# Shaping a minibinder for a Streptomyces NTF2 family protein

The target is a nuclear transport factor 2 (NTF2) family protein from Streptomyces, or possibly one domain of it. The site spans helices near its N-terminus and neighbouring loops, mixing hydrophobic and charged side chains.

Target sequence: MSVAATIRQISALGEEMPSPDLRRASFEEFLDGMHHADVTKISRRLAENVVLNSPILEEAISGREKATALLEKLSSLADDFTVHQILVGETQLAASFGLRVGETALDGIDYARFDADNNIVELSVYWRPLPRIVEMQQHFASALGAPALELVIKE

The starting design is a helical minibinder of 68 residues, which the model cannot place on the target with confidence.

Starting sequence: MEELLRLFRDLSEIGKENGSPPSALEIFERYYEEAKRSGDPELAIKYLREIFRYLEPEVRREFVKRYS

All structures and binding outcomes here are computed by a model, and none is measured in the lab. Each design makes one replacement in the running best and is compared with it. Residues belong to the binder unless marked as the target's.

## 1. S23F

Q: What happens when S23F puts an aromatic ring in the binder's second helix?

A: Predicted affinity stays about the same. Neither serine nor the larger, greasier phenylalanine gives a reliable placement, so there are no contacts to compare. The starting design remains the running best.

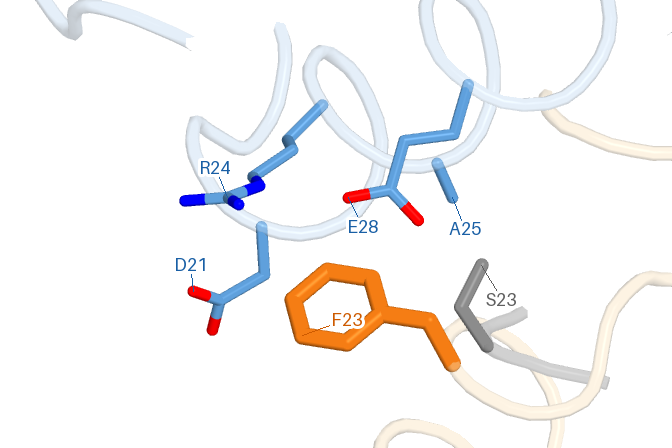
S23F near target D21, R24, A25 and E28, with the old side chain gray, the new one orange and target residues blue. Only one of the repeated predictions is pictured each time, with dashes for its possible hydrogen bonds; a bond that most other predictions lack is treated as absent in the text.

## 2. R53H

Q: How does R53H, a shorter side chain in the third helix, fare?

A: The design is about as likely to bind as before, by the model. H53 hydrogen bonds to the backbone of target I10 and A12, whereas the arginine version has no dependable pose. These bonds bring no clear advantage, and R53 stays.

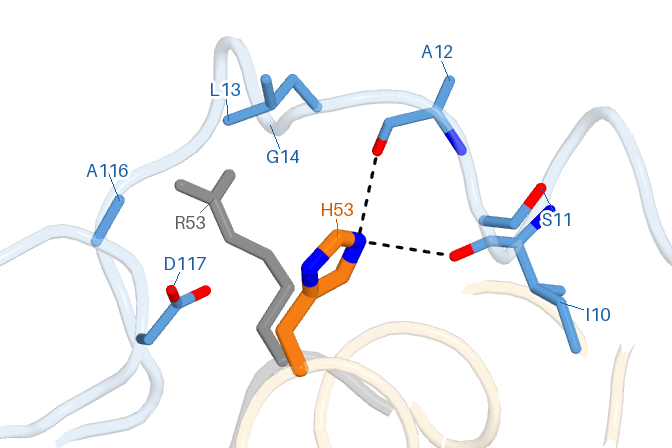
R53H beside target I10 through G14, A116 and D117.

## 3. I51Y

Q: Does I51Y, also in the third helix, make a difference?

A: Predicted affinity is essentially unchanged. Tyrosine offers a ring and a hydroxyl in place of a branched hydrocarbon, but the binder's position is uncertain either way. I51 is retained.

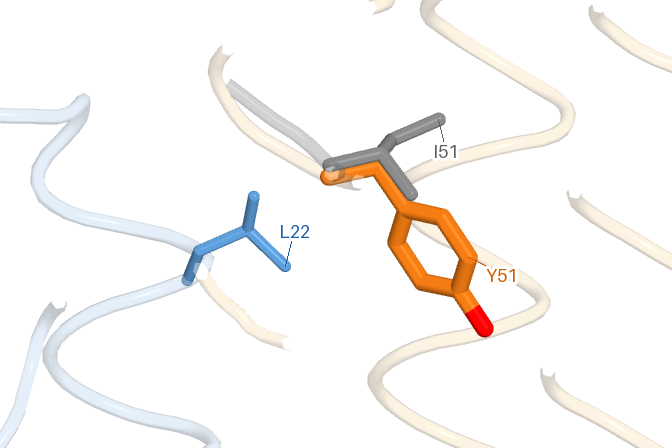
I51Y with target L22.

## 4. E50R

Q: What comes of reversing a charge in the third helix with E50R?

A: This design is a better predicted binder. With glutamate the complex is poorly defined, while with arginine it settles, and R50 lies against target S19. A positive side chain may suit a region that includes the acidic target E16 and D21, although R50 shows no salt bridge. E50R is carried forward in the new running best.

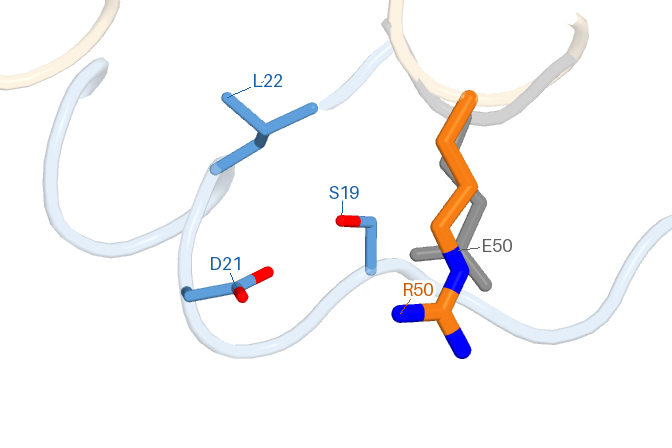
E50R near target S19, D21 and L22.

## 5. L48M

Q: How does the third helix take L48M, one hydrophobic residue for another?

A: Predicted affinity decreases. L48 rests against target I10, and with methionine the model loses confidence in the pose. Leucine's branched shape probably fits there better than a flexible, unbranched chain.

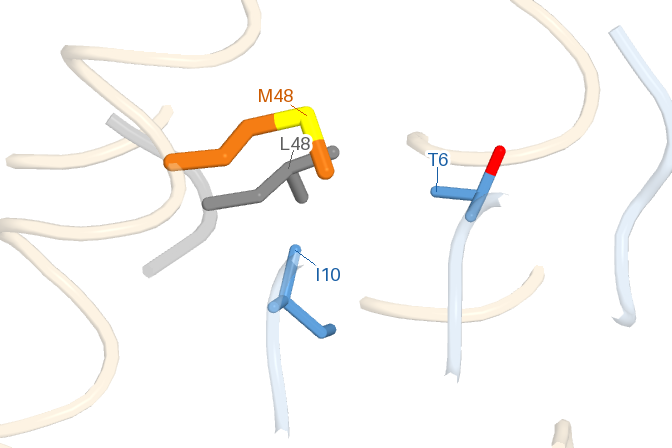
L48M with target T6 and I10, the variant overlaid on the earlier design's pose.

## 6. L48E

Q: What about a charge at the same position, with L48E?

A: The result is a far poorer predicted binder. Leucine's contact with target I10 gives way to an unresolved complex, plausibly because burying a carboxylate against a hydrocarbon is costly. Together with L48M, this suggests that both shape and hydrophobicity matter, and L48 stays.

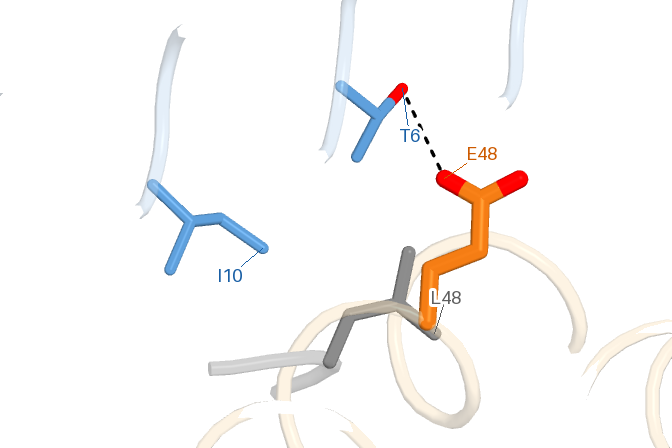
L48E beside target T6 and I10.

## 7. R49W

Q: What does R49W do one residue along?

A: By the model, the design is less likely to bind. R49 hydrogen bonds to the backbone of target Q9, leans on target I10 and E16, and forms a salt bridge with that glutamate. Tryptophan leaves the placement uncertain, presumably because its bulk cannot stand in for arginine's charge and flexible reach.

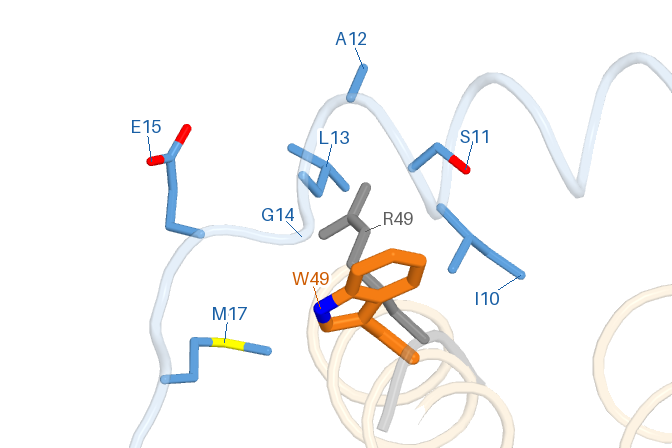
R49W with target I10 through E15 and M17.

## 8. Y31S

Q: Y31S keeps a hydroxyl in the second helix but removes the ring. What follows?

A: Predicted affinity decreases. Y31 hydrogen bonds to target S19 and D21, while the serine version has no trustworthy pose. Serine may be too small to span the gap to the target.

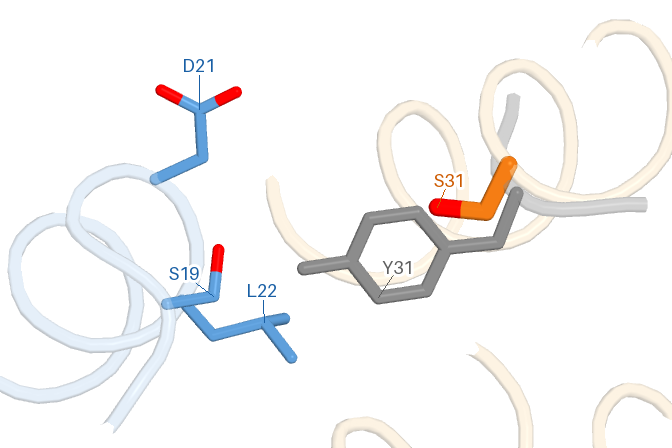
Y31S near target S19, D21 and L22.

## 9. S20H

Q: What is the effect of S20H, in the loop after the first helix?

A: Predicted affinity increases greatly. S20 makes no consistent contact, but H20 hydrogen bonds to target E29 and R44 and lies against that arginine. Histidine reaches farther and can both donate and accept hydrogen bonds, which likely suits these oppositely charged partners.

Elsewhere, Y31 trades its bond to target S19 for packing against target L22, R49 gains a bond to the backbone of target A12, and R53 leaves target A116. S20H joins E50R in the running best.

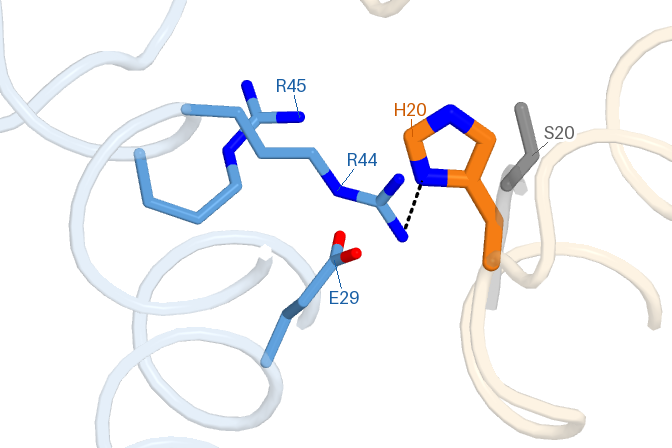
S20H with target E29, R44 and R45.

## 10. I27H

Q: How does a histidine fare in the second helix, as I27H?

A: This design is much less likely to bind, by the model. Both side chains touch target D21 and L22, so the local contacts do not explain the drop. A polar ring may be a poor partner for the leucine. Among other shifts, R53 stops packing against target E16 and E56 leaves target R44.

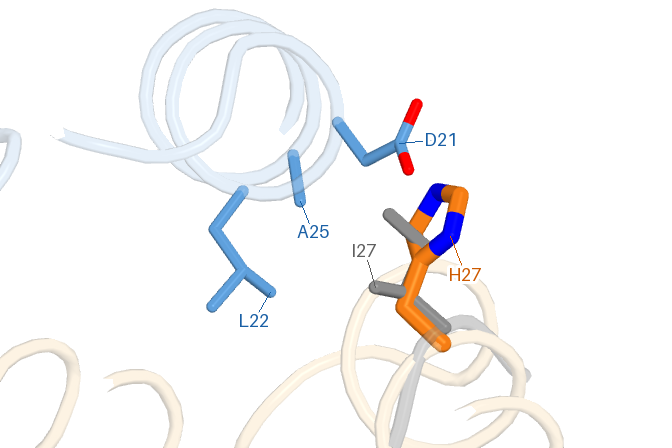
I27H beside target D21, L22 and A25.

## 11. P21Y

Q: What happens when P21Y replaces a loop proline?

A: Predicted affinity decreases sharply. P21 sits against target E29, which tyrosine only grazes. H20 also loses its bond to target E29, and the G19 backbone loses its bond to target R44. Proline's rigidity probably holds these neighbours in position.

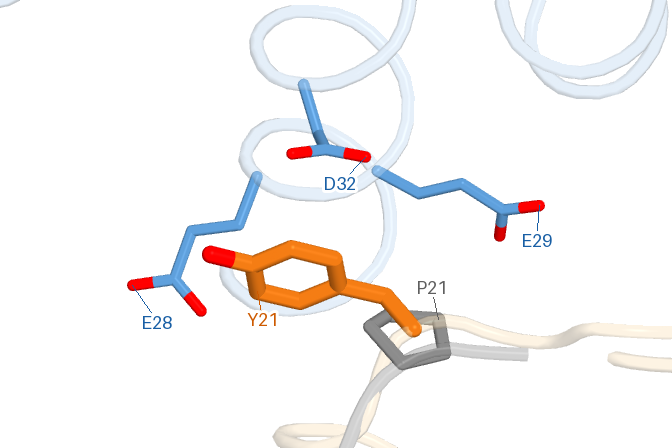
P21Y near target E28, E29 and D32.

## 12. Y31W

Q: How does a larger aromatic ring, Y31W, compare with tyrosine?

A: It makes a much poorer predicted binder. W31 keeps the contact with target L22 and adds target S19, but R50 comes off that serine, L7 off target I7, and Y67 off target V3. The bigger ring may nudge the binder out of place. Since serine also loses ground, tyrosine seems the best fit of those tried.

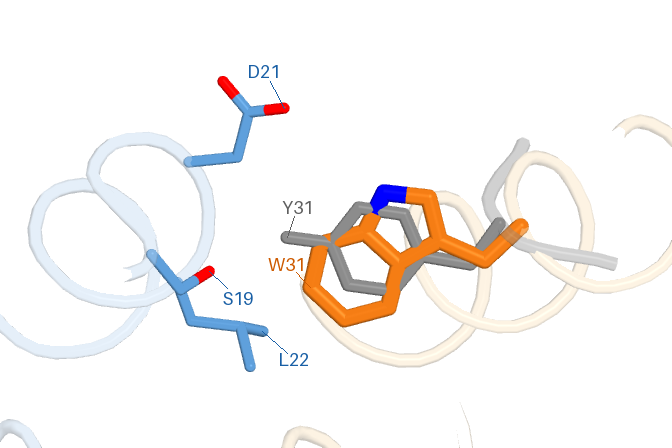
Y31W with target S19, D21 and L22.

## 13. G19A

Q: What does adding a methyl group to the loop, G19A, do?

A: Predicted affinity decreases steeply. The G19 backbone hydrogen bonds to target R44, whereas alanine has no lasting target contact. Glycine can adopt backbone angles that other residues resist, and the loop may need them. New contacts elsewhere, including I45 on target M1, do not compensate.

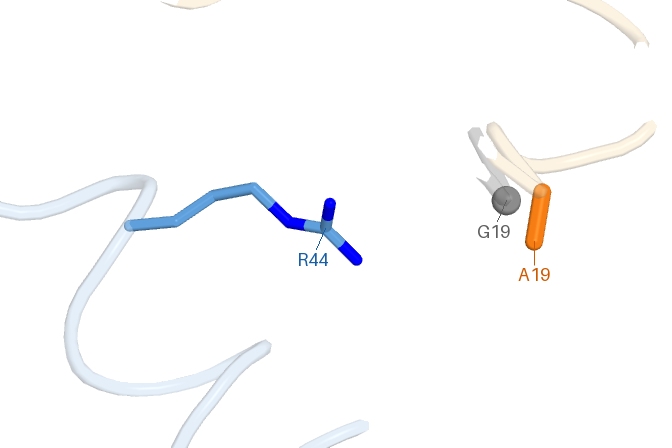
G19A beside target R44.

## 14. E56Y

Q: What is the result of E56Y, in the loop after the third helix?

A: By the model, binding becomes far less likely. E56 touches target R44, and tyrosine keeps that contact while reaching target R45 and hydrogen bonding to target E29. E58 also gains a salt bridge with target R44.

However, H20 loses its bond to target E29 and its packing against target R44, and G19 loses its backbone bond to that arginine. The tyrosine appears to compete with the first loop for the same partners.

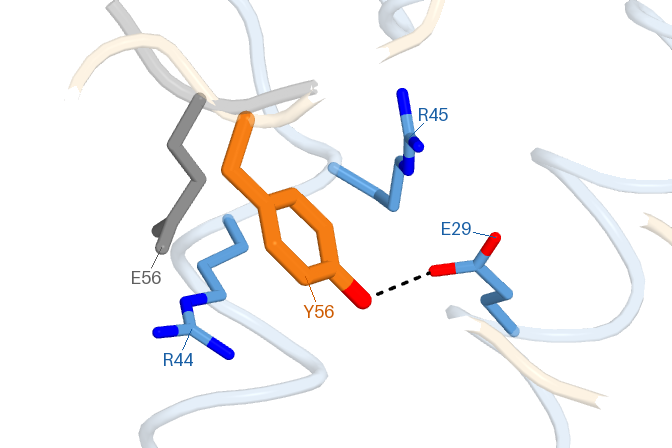
E56Y with target E29, R44 and R45.

## 15. V64M

Q: How does the fourth helix respond to a longer side chain, V64M?

A: The design is a far poorer predicted binder. Valine and methionine both meet target I7, but L7 now loses that residue, F52 loses target S11, and R49 loses its bond to target A12. The extra length may crowd a shared hydrophobic patch.

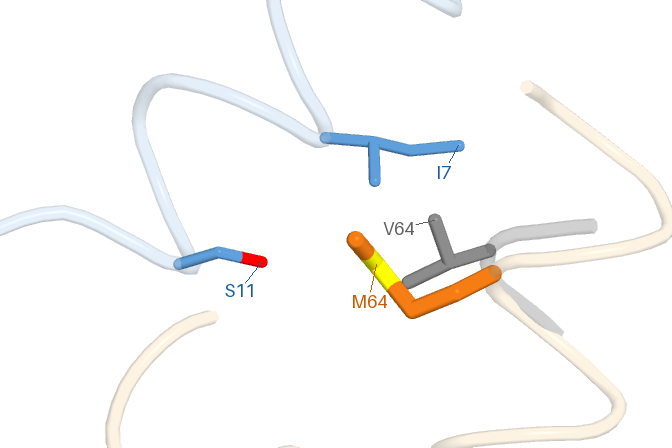
V64M near target I7 and S11.

## 16. Y67V

Q: What about a smaller side chain in that helix, Y67V?

A: A large decrease in predicted affinity follows. Y67 covers target V3 and I7, while valine reaches only target V3. L7 also leaves target I7, and G19 loses its bond to target R44. The broad ring seems to help close the hydrophobic patch, and a new salt bridge from R50 to target E16 does not offset its removal.

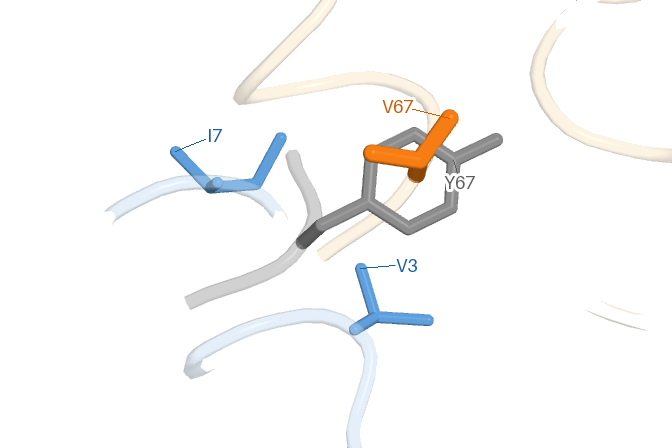
Y67V with target V3 and I7, the old binder overlaid on the new pose.

## 17. F52W

Q: What happens when F52W enlarges a ring in the third helix?

A: The model finds this design much less likely to bind. F52 nestles against target I10 and S11, and with tryptophan no convincing pose emerges. There may be too little room for the wider ring.

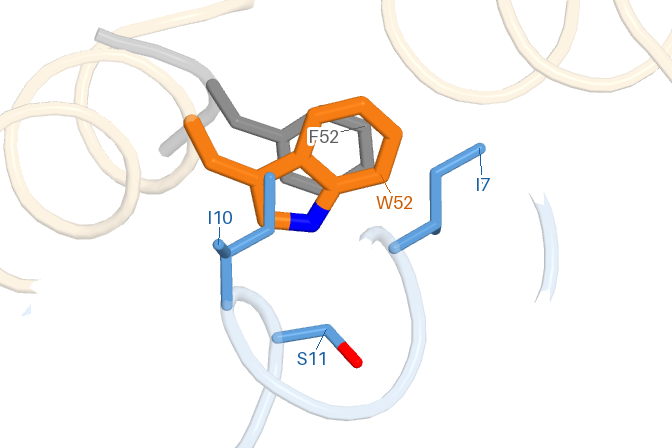
F52W beside target I7, I10 and S11.

## 18. G19D

Q: How does G19D, a negative charge near target R44, turn out?

A: Predicted affinity decreases greatly. Aspartate could in principle pair with the arginine, but glycine's backbone bond gives way to an uncertain complex. As with alanine, the side chain probably interferes with the loop's shape.

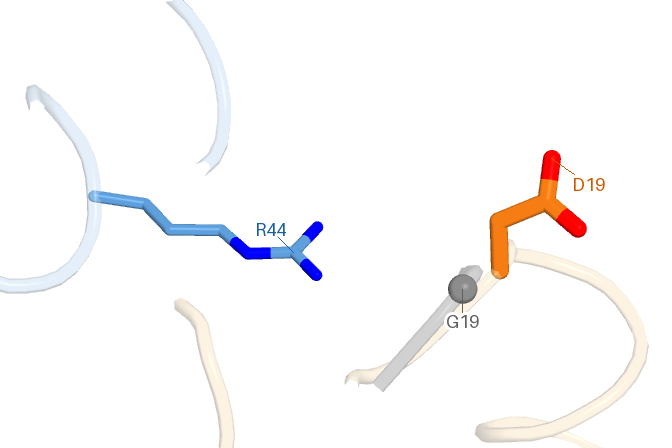
G19D with target R44, the variant overlaid on the earlier design's pose.

## 19. L7V

Q: What does L7V, a shorter hydrophobic residue in the first helix, change?

A: It gives a poorer predicted binder. L7 contacts target I7, whereas valine meets target V3 and T6. E3 moves from target V3 to target M1, and I45 and R49 lose contacts with target Q9. Leucine's reach seems to keep the helices aligned on the site.

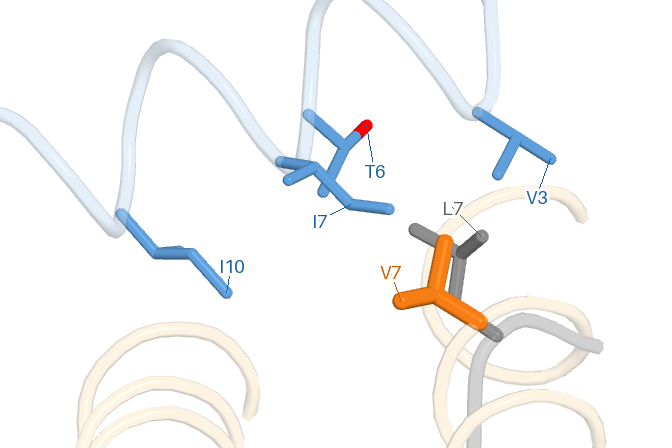
L7V near target V3, T6, I7 and I10.

## The overall best, and what the target wants

Design 9, carrying E50R and S20H, is the overall best. It is a far better predicted binder than the start, with a confidently modelled interface.

Final sequence: MEELLRLFRDLSEIGKENGHPPSALEIFERYYEEAKRSGDPELAIKYLRRIFRYLEPEVRREFVKRYS

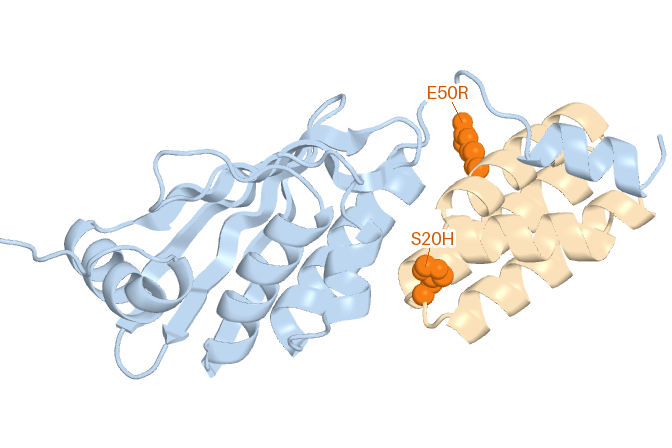
The whole final complex, with the target pale blue, the binder pale orange and the side chains from S20H and E50R as orange spheres.

The predictions favor a histidine at binder position 20 that bridges target E29 and R44, flanked by glycine at 19 and proline at 21. They also favor arginine over glutamate at 50, beside target P18 and S19, and arginine at 49 to engage target E16 and the nearby backbone.

Around target V3, I7 and I10, the model prefers closely fitted hydrophobic and aromatic side chains: L7, L48, F52, V64 and Y67. I27 and Y31 play a similar role at target L22. Y54 packs broadly and hydrogen bonds to target E29, R30 pairs with target D21, and R53 and R60 pair with target D117, though no replacement tests these contacts in the final design.

The predictions argue against resizing the fitted side chains, putting polar groups at 27 or 48, giving position 19 a side chain, or placing a ring at 56 that competes with H20. They favor preserving the existing network over adding contacts that disturb it.